# Substitutions in a nanobody against ferredoxin

The target was a ferredoxin. The site was largely helical, comprising Phe23, Asp24, Leu27, Ser28, Val32, Lys33, Ala36, Ile39, Arg40 and Arg43, with Glu30 and Asp31 in a loop.

Target sequence: MNQQYQDCLEACKKCLEACNHCFDACLSEEDVKMMADCIRSDRECADACAFAITAMQSNSPHVREICGLCAEICEACADECAKHDHDHCQHCAEACRKCAEECRKMAV

Starting nanobody: QVQLVESGGGLVQAGGSLRLSCAASGFTSLPLVMAWYRQAPGKEREWVAAISTDSGTTKYADSVKGRFTISRDNAKNTVYLQMNSLKPEDTAVYYCYVLDRDEYWGQGTQVTVSA

Predicted starting complex, target first:
């Protein structure tokens, strides 16, 4: 596995962990309704990252397309999470942007 | 059509118990989060409890922690709020909230706790 593959895989793993943590932490906010968009984005992004991880680890012939989709979803999640002042949202946004960056490199 | 049907409200003496139900239908998959809110007379609506549908993680407002229990039945797509050791301060209209791709609210069910 070349360095680009390993960098993308690591970024997706970190993003998956950050999105799952953020999802759970959003439930602890006093107004779950106010975090609704972040919660939805975290779930979708975590699912996309898990799919990309599996595709890379199994040498899927579709890894380019899967990472391309993952990049789009991660960027949207980063944009949504960045709107919120909570530490877990800001950490998630940073992990999602890094993941999107690496996934775009894989999709070229 | 998505529908939320709430039940279980009523009048109860302080120290008593009630169990609220909210049956959700019309979803193609399990919702992401199901929750209860309440609104007492003259106050803003406040969050009471939430449950995630995946992990079953539950969260509670400090004012109800240890007295209320949120749970769900995935097969029936129904969320419950077991309310024990009720206080007059718990008197409110209780609203079911469901998060999926969209946000949905129930019509509310009245809970009245007499001293």
């Amino acid at each position: 596995m070349n360095q680009q593959y390993q960098d993308c895989l690591e970024a997706c793993k970190k993003c998956l962990e950050a999105c799952n943590h953020c999802f759970d932490a959003c439930l602890s906010e006093e107004d779950v309704k106010m975090m609704a968009d972040c919660i939805r984005s975290d779930r979708e992004c975590a699912d996309a990252c898990a799919f990309a991880i599996t595709a890379m680890q199994s040498n899927s012939p579709h890894v380019r397309e899967i990472c391309g989709l993952c990049a789009e979803i991660c960027e949207a999640c980063a944009d949504e999470c960045a709107k919120h002042d909570h530490d877990h949202c800001q950490h998630c946004a940073e992990a999602c942007r890094k993941c999107a960056e690496e996934c775009r490199k894989m999709a070229v | 059509q998505v529908q939320l049907v709430e039940s279980g409200g009523g009048l109860v003496q302080a120290g008593g118990s009630l169990r609220l139900s909210c049956a959700a239908s019309g979803f193609t998959s399990l919702p992401l989060v199901m929750a209860w809110y309440r609104q007492a007379p003259g106050k803003e609506r406040e969050w009471v409890a939430a449950i995630s549908t995946d992990s079953g993680t539950t969260k509670y407002a400090d004012s109800v922690k240890g007295r209320f229990t949120i749970s769900r039945d995935n097969a029936k797509n129904t969320v419950y709020l077991q309310m024990n050791s009720l206080k007059p301060e718990d008197t409110a209209v209780y609203y079911c909230y469901v998060l999926d791709r969209d946000e949905y609210w129930g019509q509310g069910t009245q809970v009245t706790v007499s001293a």

All structures and effects on binding were computed, not measured. Residues are numbered sequentially along each chain, not by an antibody scheme. Substitutions always refer to the binder, and each variant was made from and compared with the baseline, the best design up to that point.

## 1. L32R/Y97H

The binder's Leu32, in CDR1, lay against target Arg40 and Arg43, and its Tyr97, in CDR3, against Lys33. The variant's predicted affinity was far below the baseline's. No reliable pose emerged. An arginine facing two target arginines may have been repelled, though either substitution could have been responsible.

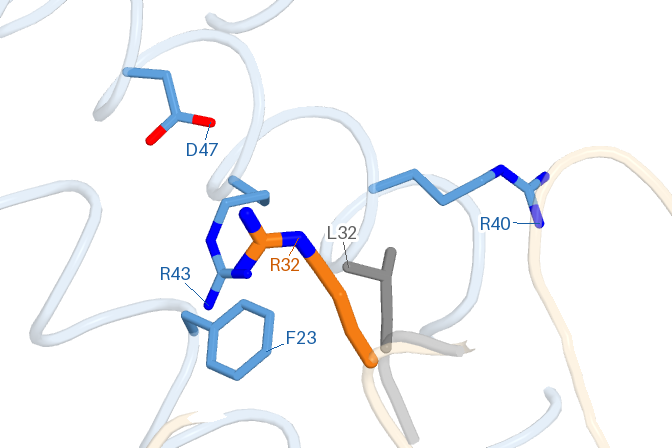
L32R overlaid on the baseline pose near target Phe23, Arg40 and Arg43, with the old side chain gray, the new one orange and target residues blue. Dashes in these pictures mark polar contacts in a single prediction; only those that persist from model to model count as bonds in the text.

## 2. Y97D/D100W/R101W

In CDR3, Tyr97 rested on target Lys33, while Asp100 and Arg101 only grazed Arg40. This variant showed reduced binding in the prediction. Its placement was uncertain. Aspartate could in principle pair with lysine, but it lacks tyrosine's broad face, and two tryptophans may have crowded the loop.

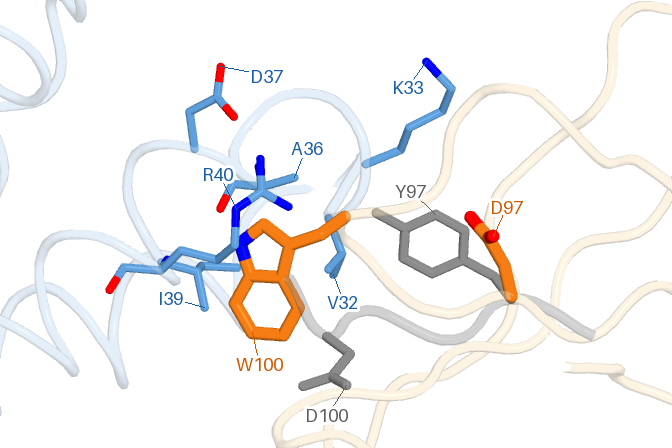
D100W and Y97D overlaid on the baseline pose near target Lys33, Ala36 and Arg40.

## 3. D54Q/Y97T/D100T

Asp54, in the binder's CDR2, formed a salt bridge with target Arg43; Tyr97 met Lys33 and Asp100 brushed Arg40. Carrying these substitutions, the binder was heavily impaired in modelled binding. It had no dependable pose. Removing both a charge pair and an aromatic contact plausibly cost too much.

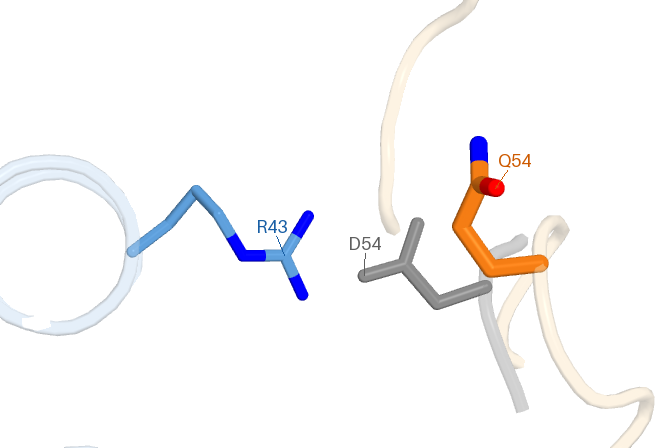
D54Q overlaid on the baseline pose beside target Arg43.

## 4. T57N/L99I/D100A

The binder's Thr57, in CDR2, touched target Leu27, Leu99 covered Ala36 and Ile39, and Asp100 skimmed Arg40. Predicted affinity rose, and this variant became the baseline.

Asn57 hydrogen-bonded to target Asp24, a natural partner for an amide. Ile99 packed against Ala36 and Arg40, and the binder's Val33 picked up Ile39. Ala100 still made little contact. The new hydrogen bond and rearranged packing may both have helped.

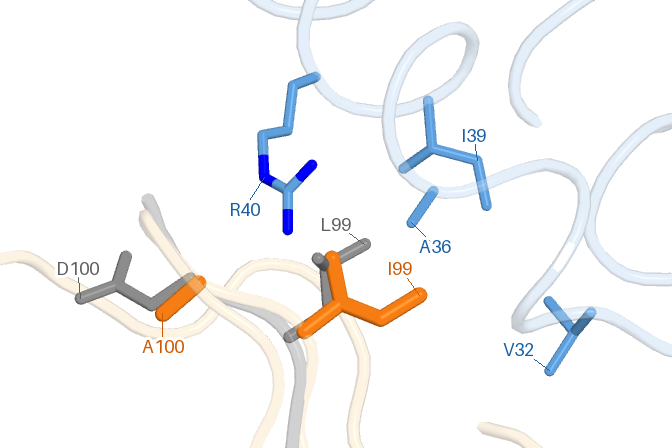
L99I and D100A near target Ala36, Ile39 and Arg40.

## 5. I99V/E103D

In CDR3, Ile99 contacted target Ala36 and Arg40, and Glu103 now paired with Lys33. The variant showed essentially unchanged predicted binding and was not kept.

Val99 held the same contacts, Asp103 formed a salt bridge with Arg40 instead, and the binder's Tyr37 gained a hydrogen bond to the backbone of target Val32. Trading one basic partner for another apparently made little difference.

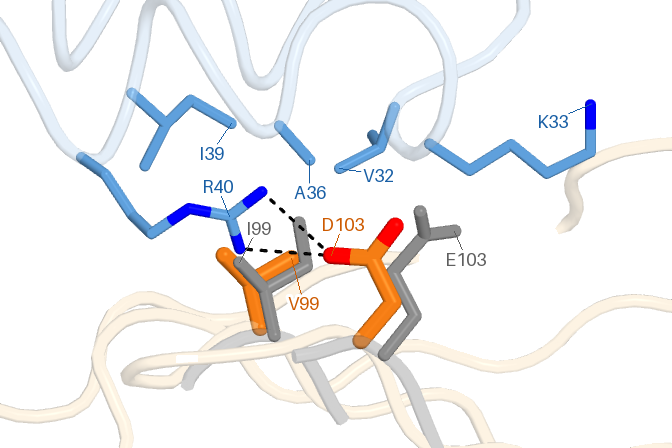
I99V and E103D near target Lys33, Ala36 and Arg40.

## 6. Y97S/I99R

The binder's Tyr97 lay along target Lys33, and Ile99 against Ala36 and Arg40. With both replaced, the binder was expected to bind much more weakly. No convincing complex formed. Serine offers little packing surface, and arginine probably suited neither small, nonpolar Ala36 nor positive Arg40.

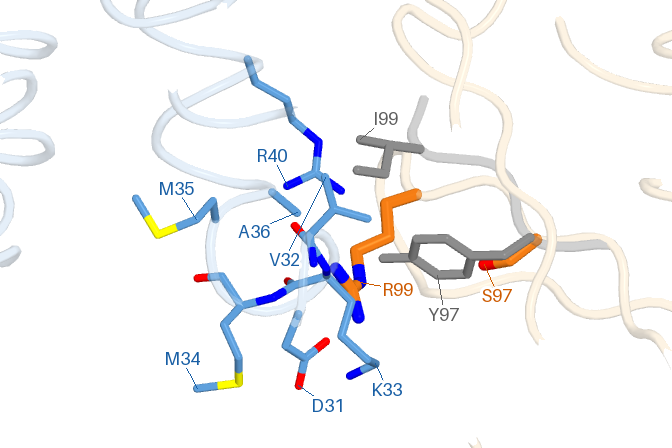
I99R and Y97S overlaid on the baseline pose near target Lys33, Ala36 and Arg40.

## 7. L32H/A100E/D102E

Leu32 leaned on target Arg40 and Arg43, while Ala100 and Asp102 in CDR3 scarcely reached Arg40. Computed affinity fell far below the baseline's. The pose was unreliable. Acids placed near the arginines did not rescue the variant, which may have missed leucine's nonpolar contact with their long stems.

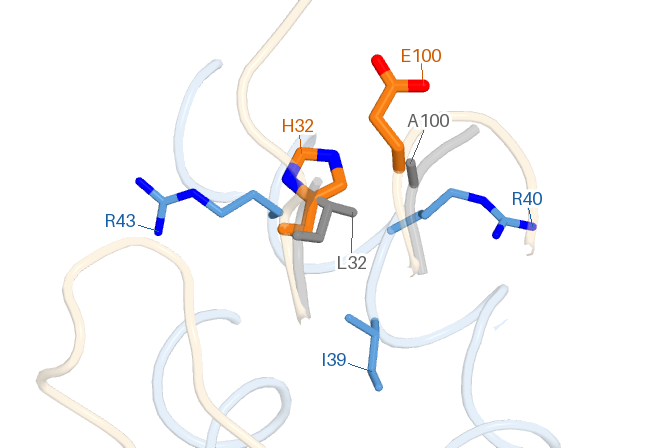
L32H and A100E near target Ile39, Arg40 and Arg43.

## 8. L32G/D102S

The binder's Leu32 packed against the two target arginines, and Asp102 sat at the fringe of Arg40. This variant showed sharply reduced binding in the model. It could not be placed with confidence. Since Asp102 made so little contact, removal of the leucine side chain seemed the likelier cause.

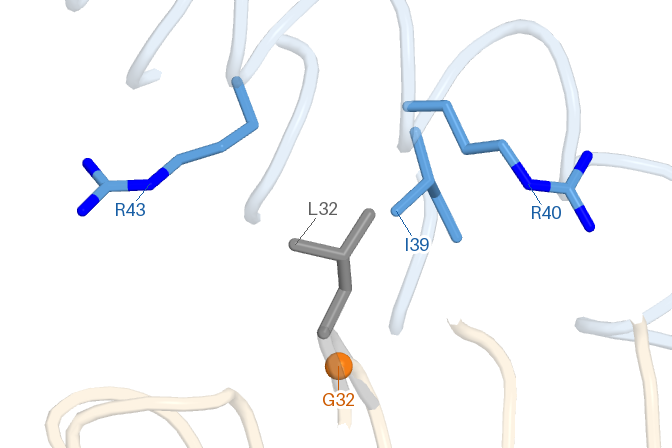
L32G overlaid on the baseline pose near target Ile39, Arg40 and Arg43.

## 9. D54Y/R101V

Asp54 held its salt bridge to target Arg43, and Arg101 lightly touched Arg40. Carrying this pair, the binder improved in predicted binding and became the baseline.

Tyr54 packed against Phe23 and Arg43, as an aromatic ring can, while Val101 stayed peripheral. The binder's Leu32 gained Ile39, Ser55 hydrogen-bonded to Asp24 and Tyr37 to the Val32 backbone, although Ile99 lost Arg40. The ring may have compensated for the salt bridge, and removing a positive charge near Arg40 may also have helped.

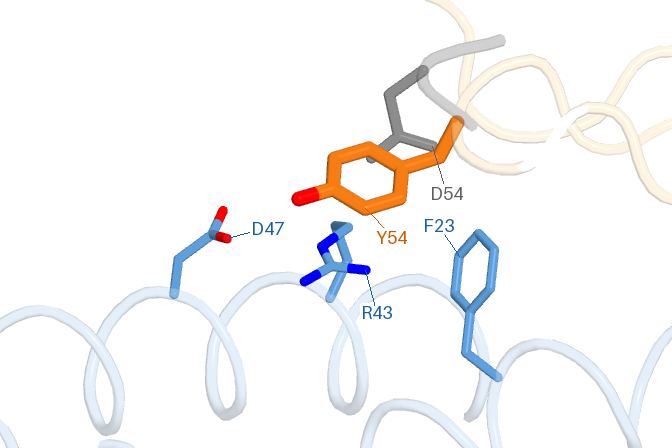
D54Y near target Phe23, Arg43 and Asp47.

## 10. L32M/Y97V/D102N

Leu32 now touched target Phe23, Ile39, Arg40 and Arg43; Tyr97 met Lys33, and Asp102 grazed Arg40. The variant's predicted affinity was much lower. No trustworthy pose was found. Methionine is a mild replacement for leucine, but its effect could not be separated from the other two changes.

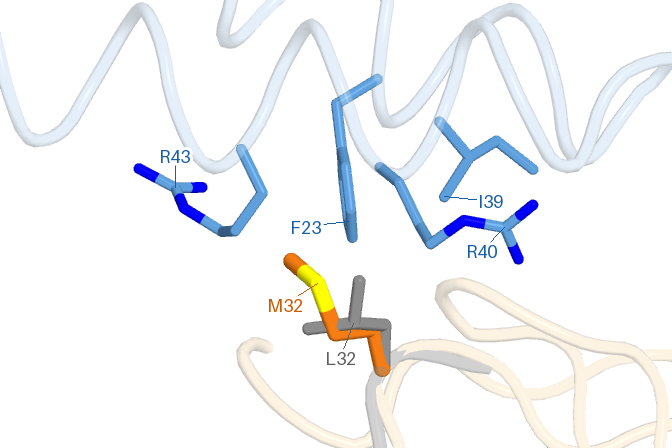
L32M overlaid on the baseline pose near target Phe23, Ile39, Arg40 and Arg43.

## 11. S55T/Y97K/E103Y

The binder's Ser55 hydrogen-bonded to target Asp24, and Tyr97 lay on Lys33. Glu103 touched Ala36 and paired with Arg40, but sat close to the like-charged Asp37. The variant showed greatly reduced computed binding. Its position was unresolved, and a lysine facing target Lys33 was one plausible liability.

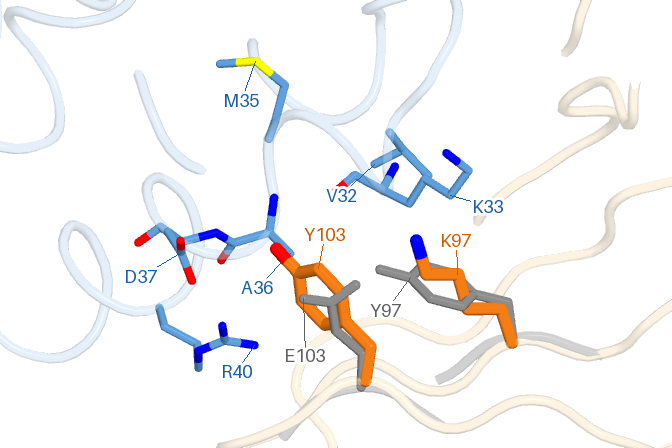
E103Y and Y97K overlaid on the baseline pose near target Lys33, Asp37 and Arg40.

## 12. S52G/T53I

In CDR2, Ser52 made faint contact with target Phe23, Asp24 and Leu27, and Thr53 had no consistent partner. With these substitutions, the binder was impaired in predicted binding.

Gly52 only brushed Leu27, and Ile53 found no steady contact. Nearby, Tyr54 lost Phe23 and Ser55 lost its bond to Asp24. This suggested that positions with little direct contact can still hold a loop in shape.

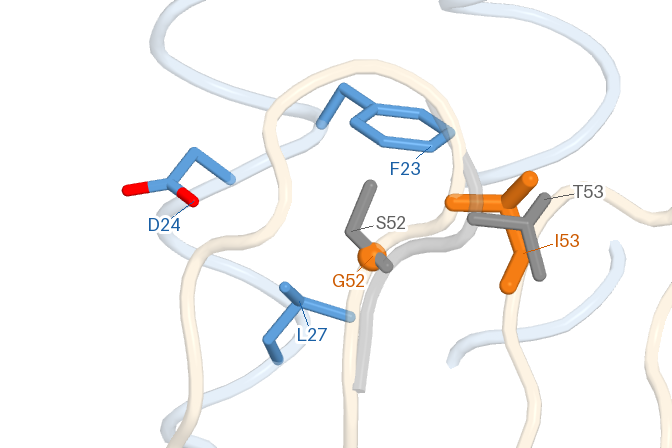
S52G and T53I near target Phe23, Asp24 and Leu27.

## 13. Y54T/I99V/V101Y

The binder's Tyr54 packed against target Phe23 and Arg43, Ile99 against Ala36 and Ile39, and Val101 hardly met Arg40. Modelled affinity dropped steeply.

Thr54 only just reached Arg43, and Val99 kept Ala36 alone. Tyr101 made a backbone hydrogen bond to Arg40, but the binder lost Tyr37's packing on Val32 and Ser55's bond to Asp24. Val99 had been tolerated in variant 5, so position 54, now offering neither ring nor charge, was the stronger suspect.

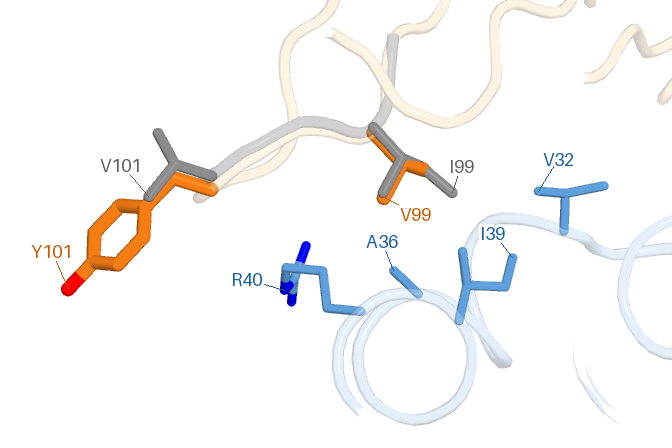
I99V and V101Y near target Ala36, Ile39 and Arg40.

## 14. Y54P/G56D/I99Y

Tyr54 contacted target Phe23 and Arg43, Gly56 in CDR2 had no stable partner, and Ile99 covered Ala36 and Ile39. This variant showed far weaker predicted binding. The pose was doubtful. Adding proline and removing glycine could have distorted CDR2, while tyrosine may have been too large opposite Ala36.

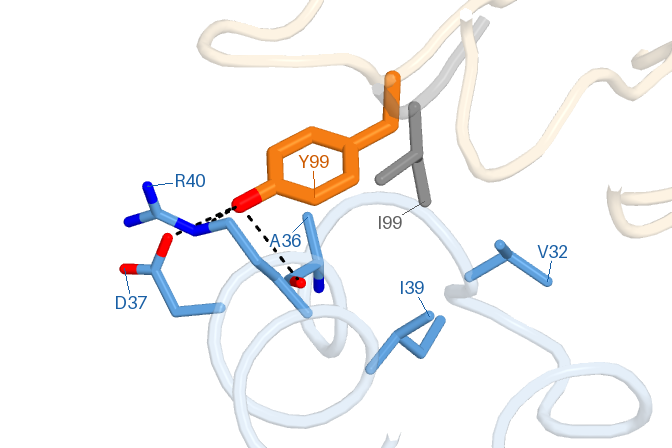
I99Y near target Ala36, Ile39 and Arg40.

## 15. A50W/N57F/E103A

Ala50, in CDR2, grazed target Leu27, Asn57 bonded to Asp24, and Glu103 lay by Ala36 and Asp37, paired with Arg40. Carrying these changes, the binder was severely impaired in computed binding. It lacked a credible pose. Two polar partners were gone, and the large rings may have crowded the helix around Leu27.

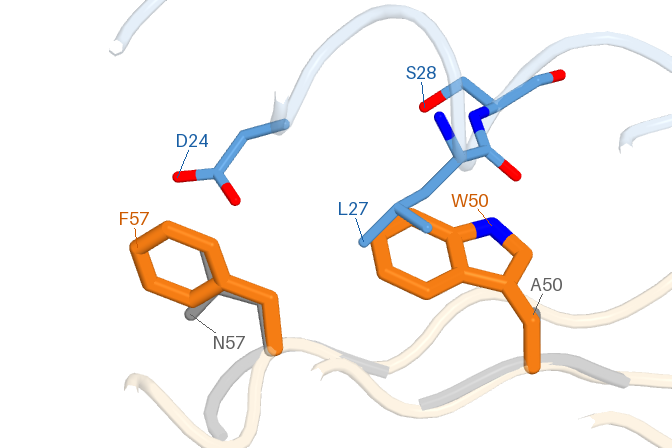
N57F and A50W overlaid on the baseline pose near target Asp24, Leu27 and Ser28.

## 16. L32F/Y97K

The binder's Leu32 sat among target Phe23, Ile39, Arg40 and Arg43, and Tyr97 against Lys33. Expected affinity was far lower than the baseline's. No pose was well supported. Lys97 again faced a like charge, so the effect of phenylalanine alone remained unknown.

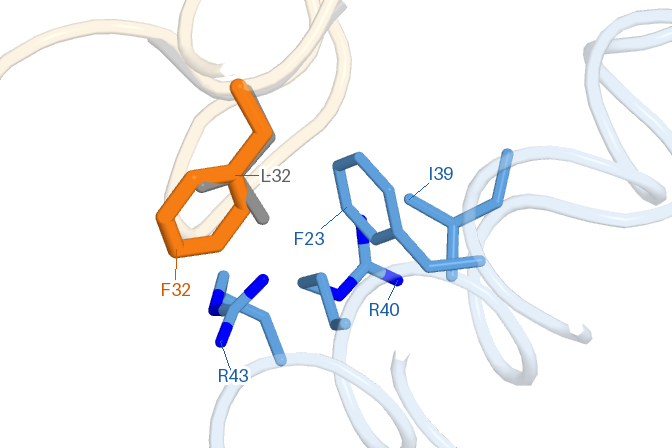
L32F overlaid on the baseline pose near target Phe23, Ile39, Arg40 and Arg43.

## 17. A50V/Y54D/E103S

Ala50 scarcely touched target Leu27, and Tyr54 lay on Phe23 and Arg43. Glu103 met Ala36 and bridged to Arg40 close to Asp37. The variant showed improved predicted binding and became the baseline.

Val50 packed against Leu27 and Val32, Asp54 restored the Arg43 salt bridge, and Ser103 hydrogen-bonded to Arg40. Ile99 regained Arg40, while Leu32 lost Ile39 and Tyr37 lost its contacts with Val32. Valine plausibly filled a small nonpolar gap, and serine kept a link to Arg40 without a negative charge beside Asp37. No single substitution could be credited.

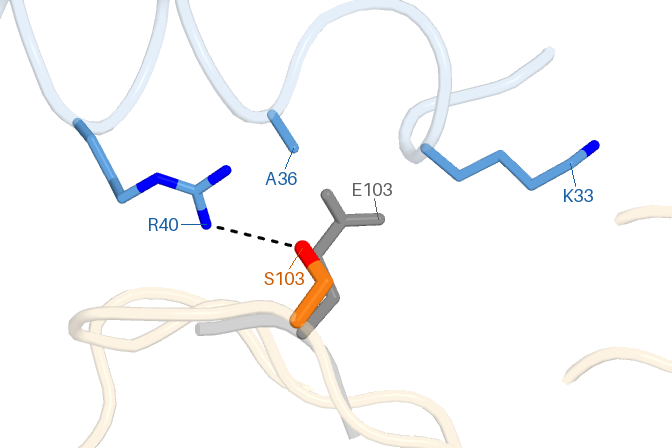
E103S near target Lys33, Ala36 and Arg40.

## 18. D54I/I99L/A100Y

The binder's Asp54 paired with target Arg43, Ile99 touched Ala36, Ile39 and Arg40, and Ala100's backbone hydrogen-bonded to Arg40. With all three replaced, the binder was predicted to bind far less well.

Ile54 packed against Arg43 but could not pair with its charge. Leu99 kept only Ala36 and Ile39, Tyr100 merely brushed Arg40, and Ser103 lost its hydrogen bond. A looser hold on both arginines probably explained the decline.

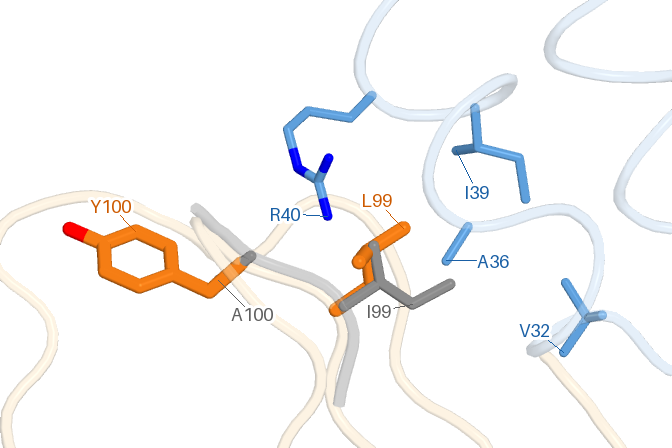
I99L and A100Y near target Ala36, Ile39 and Arg40.

## The final design

Variant 17 was the best overall, carrying A50V/T57N/L99I/D100A/R101V/E103S relative to the start. Its predicted binding was far better than the starting design's, with moderate confidence in the interface.

Final nanobody: QVQLVESGGGLVQAGGSLRLSCAASGFTSLPLVMAWYRQAPGKEREWVAVISTDSGNTKYADSVKGRFTISRDNAKNTVYLQMNSLKPEDTAVYYCYVIAVDSYWGQGTQVTVSA

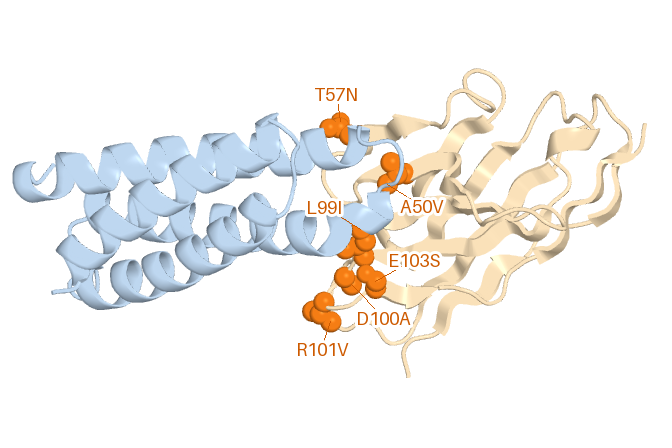
The final complex, with the target pale blue, the binder pale orange and side chains that differ from the start as orange spheres.

## What the predictions favor

The predictions favored keeping the binder's Leu32 against target Arg40 and Arg43, and Tyr97 against Lys33. Every variant that replaced either fared worse, though always alongside other substitutions. The binder's framework also contributed, unvaried: Tyr37 bonded to Asp31 and the Lys33 backbone, Trp47 lay on Glu30 and Asp31, and Trp105 on Lys33.

The target's nonpolar patches suited modest branched side chains, with Val50 at Leu27 and Val32, Val33 at Leu27 and Ile39, and Ile99 at Ala36 and Ile39. Its charged residues suited specific partners: aspartate or tyrosine at binder position 54 for Arg43, Asn57 for Asp24, and Ser103 with the backbone of Ala100 and Asp102 for Arg40.

The predictions argued against positive charges at binder positions 32, 97 and 99, bulky rings at 50, 57, 99 and 100, and changes likely to reshape CDR2, although each was seen only in combination with other substitutions.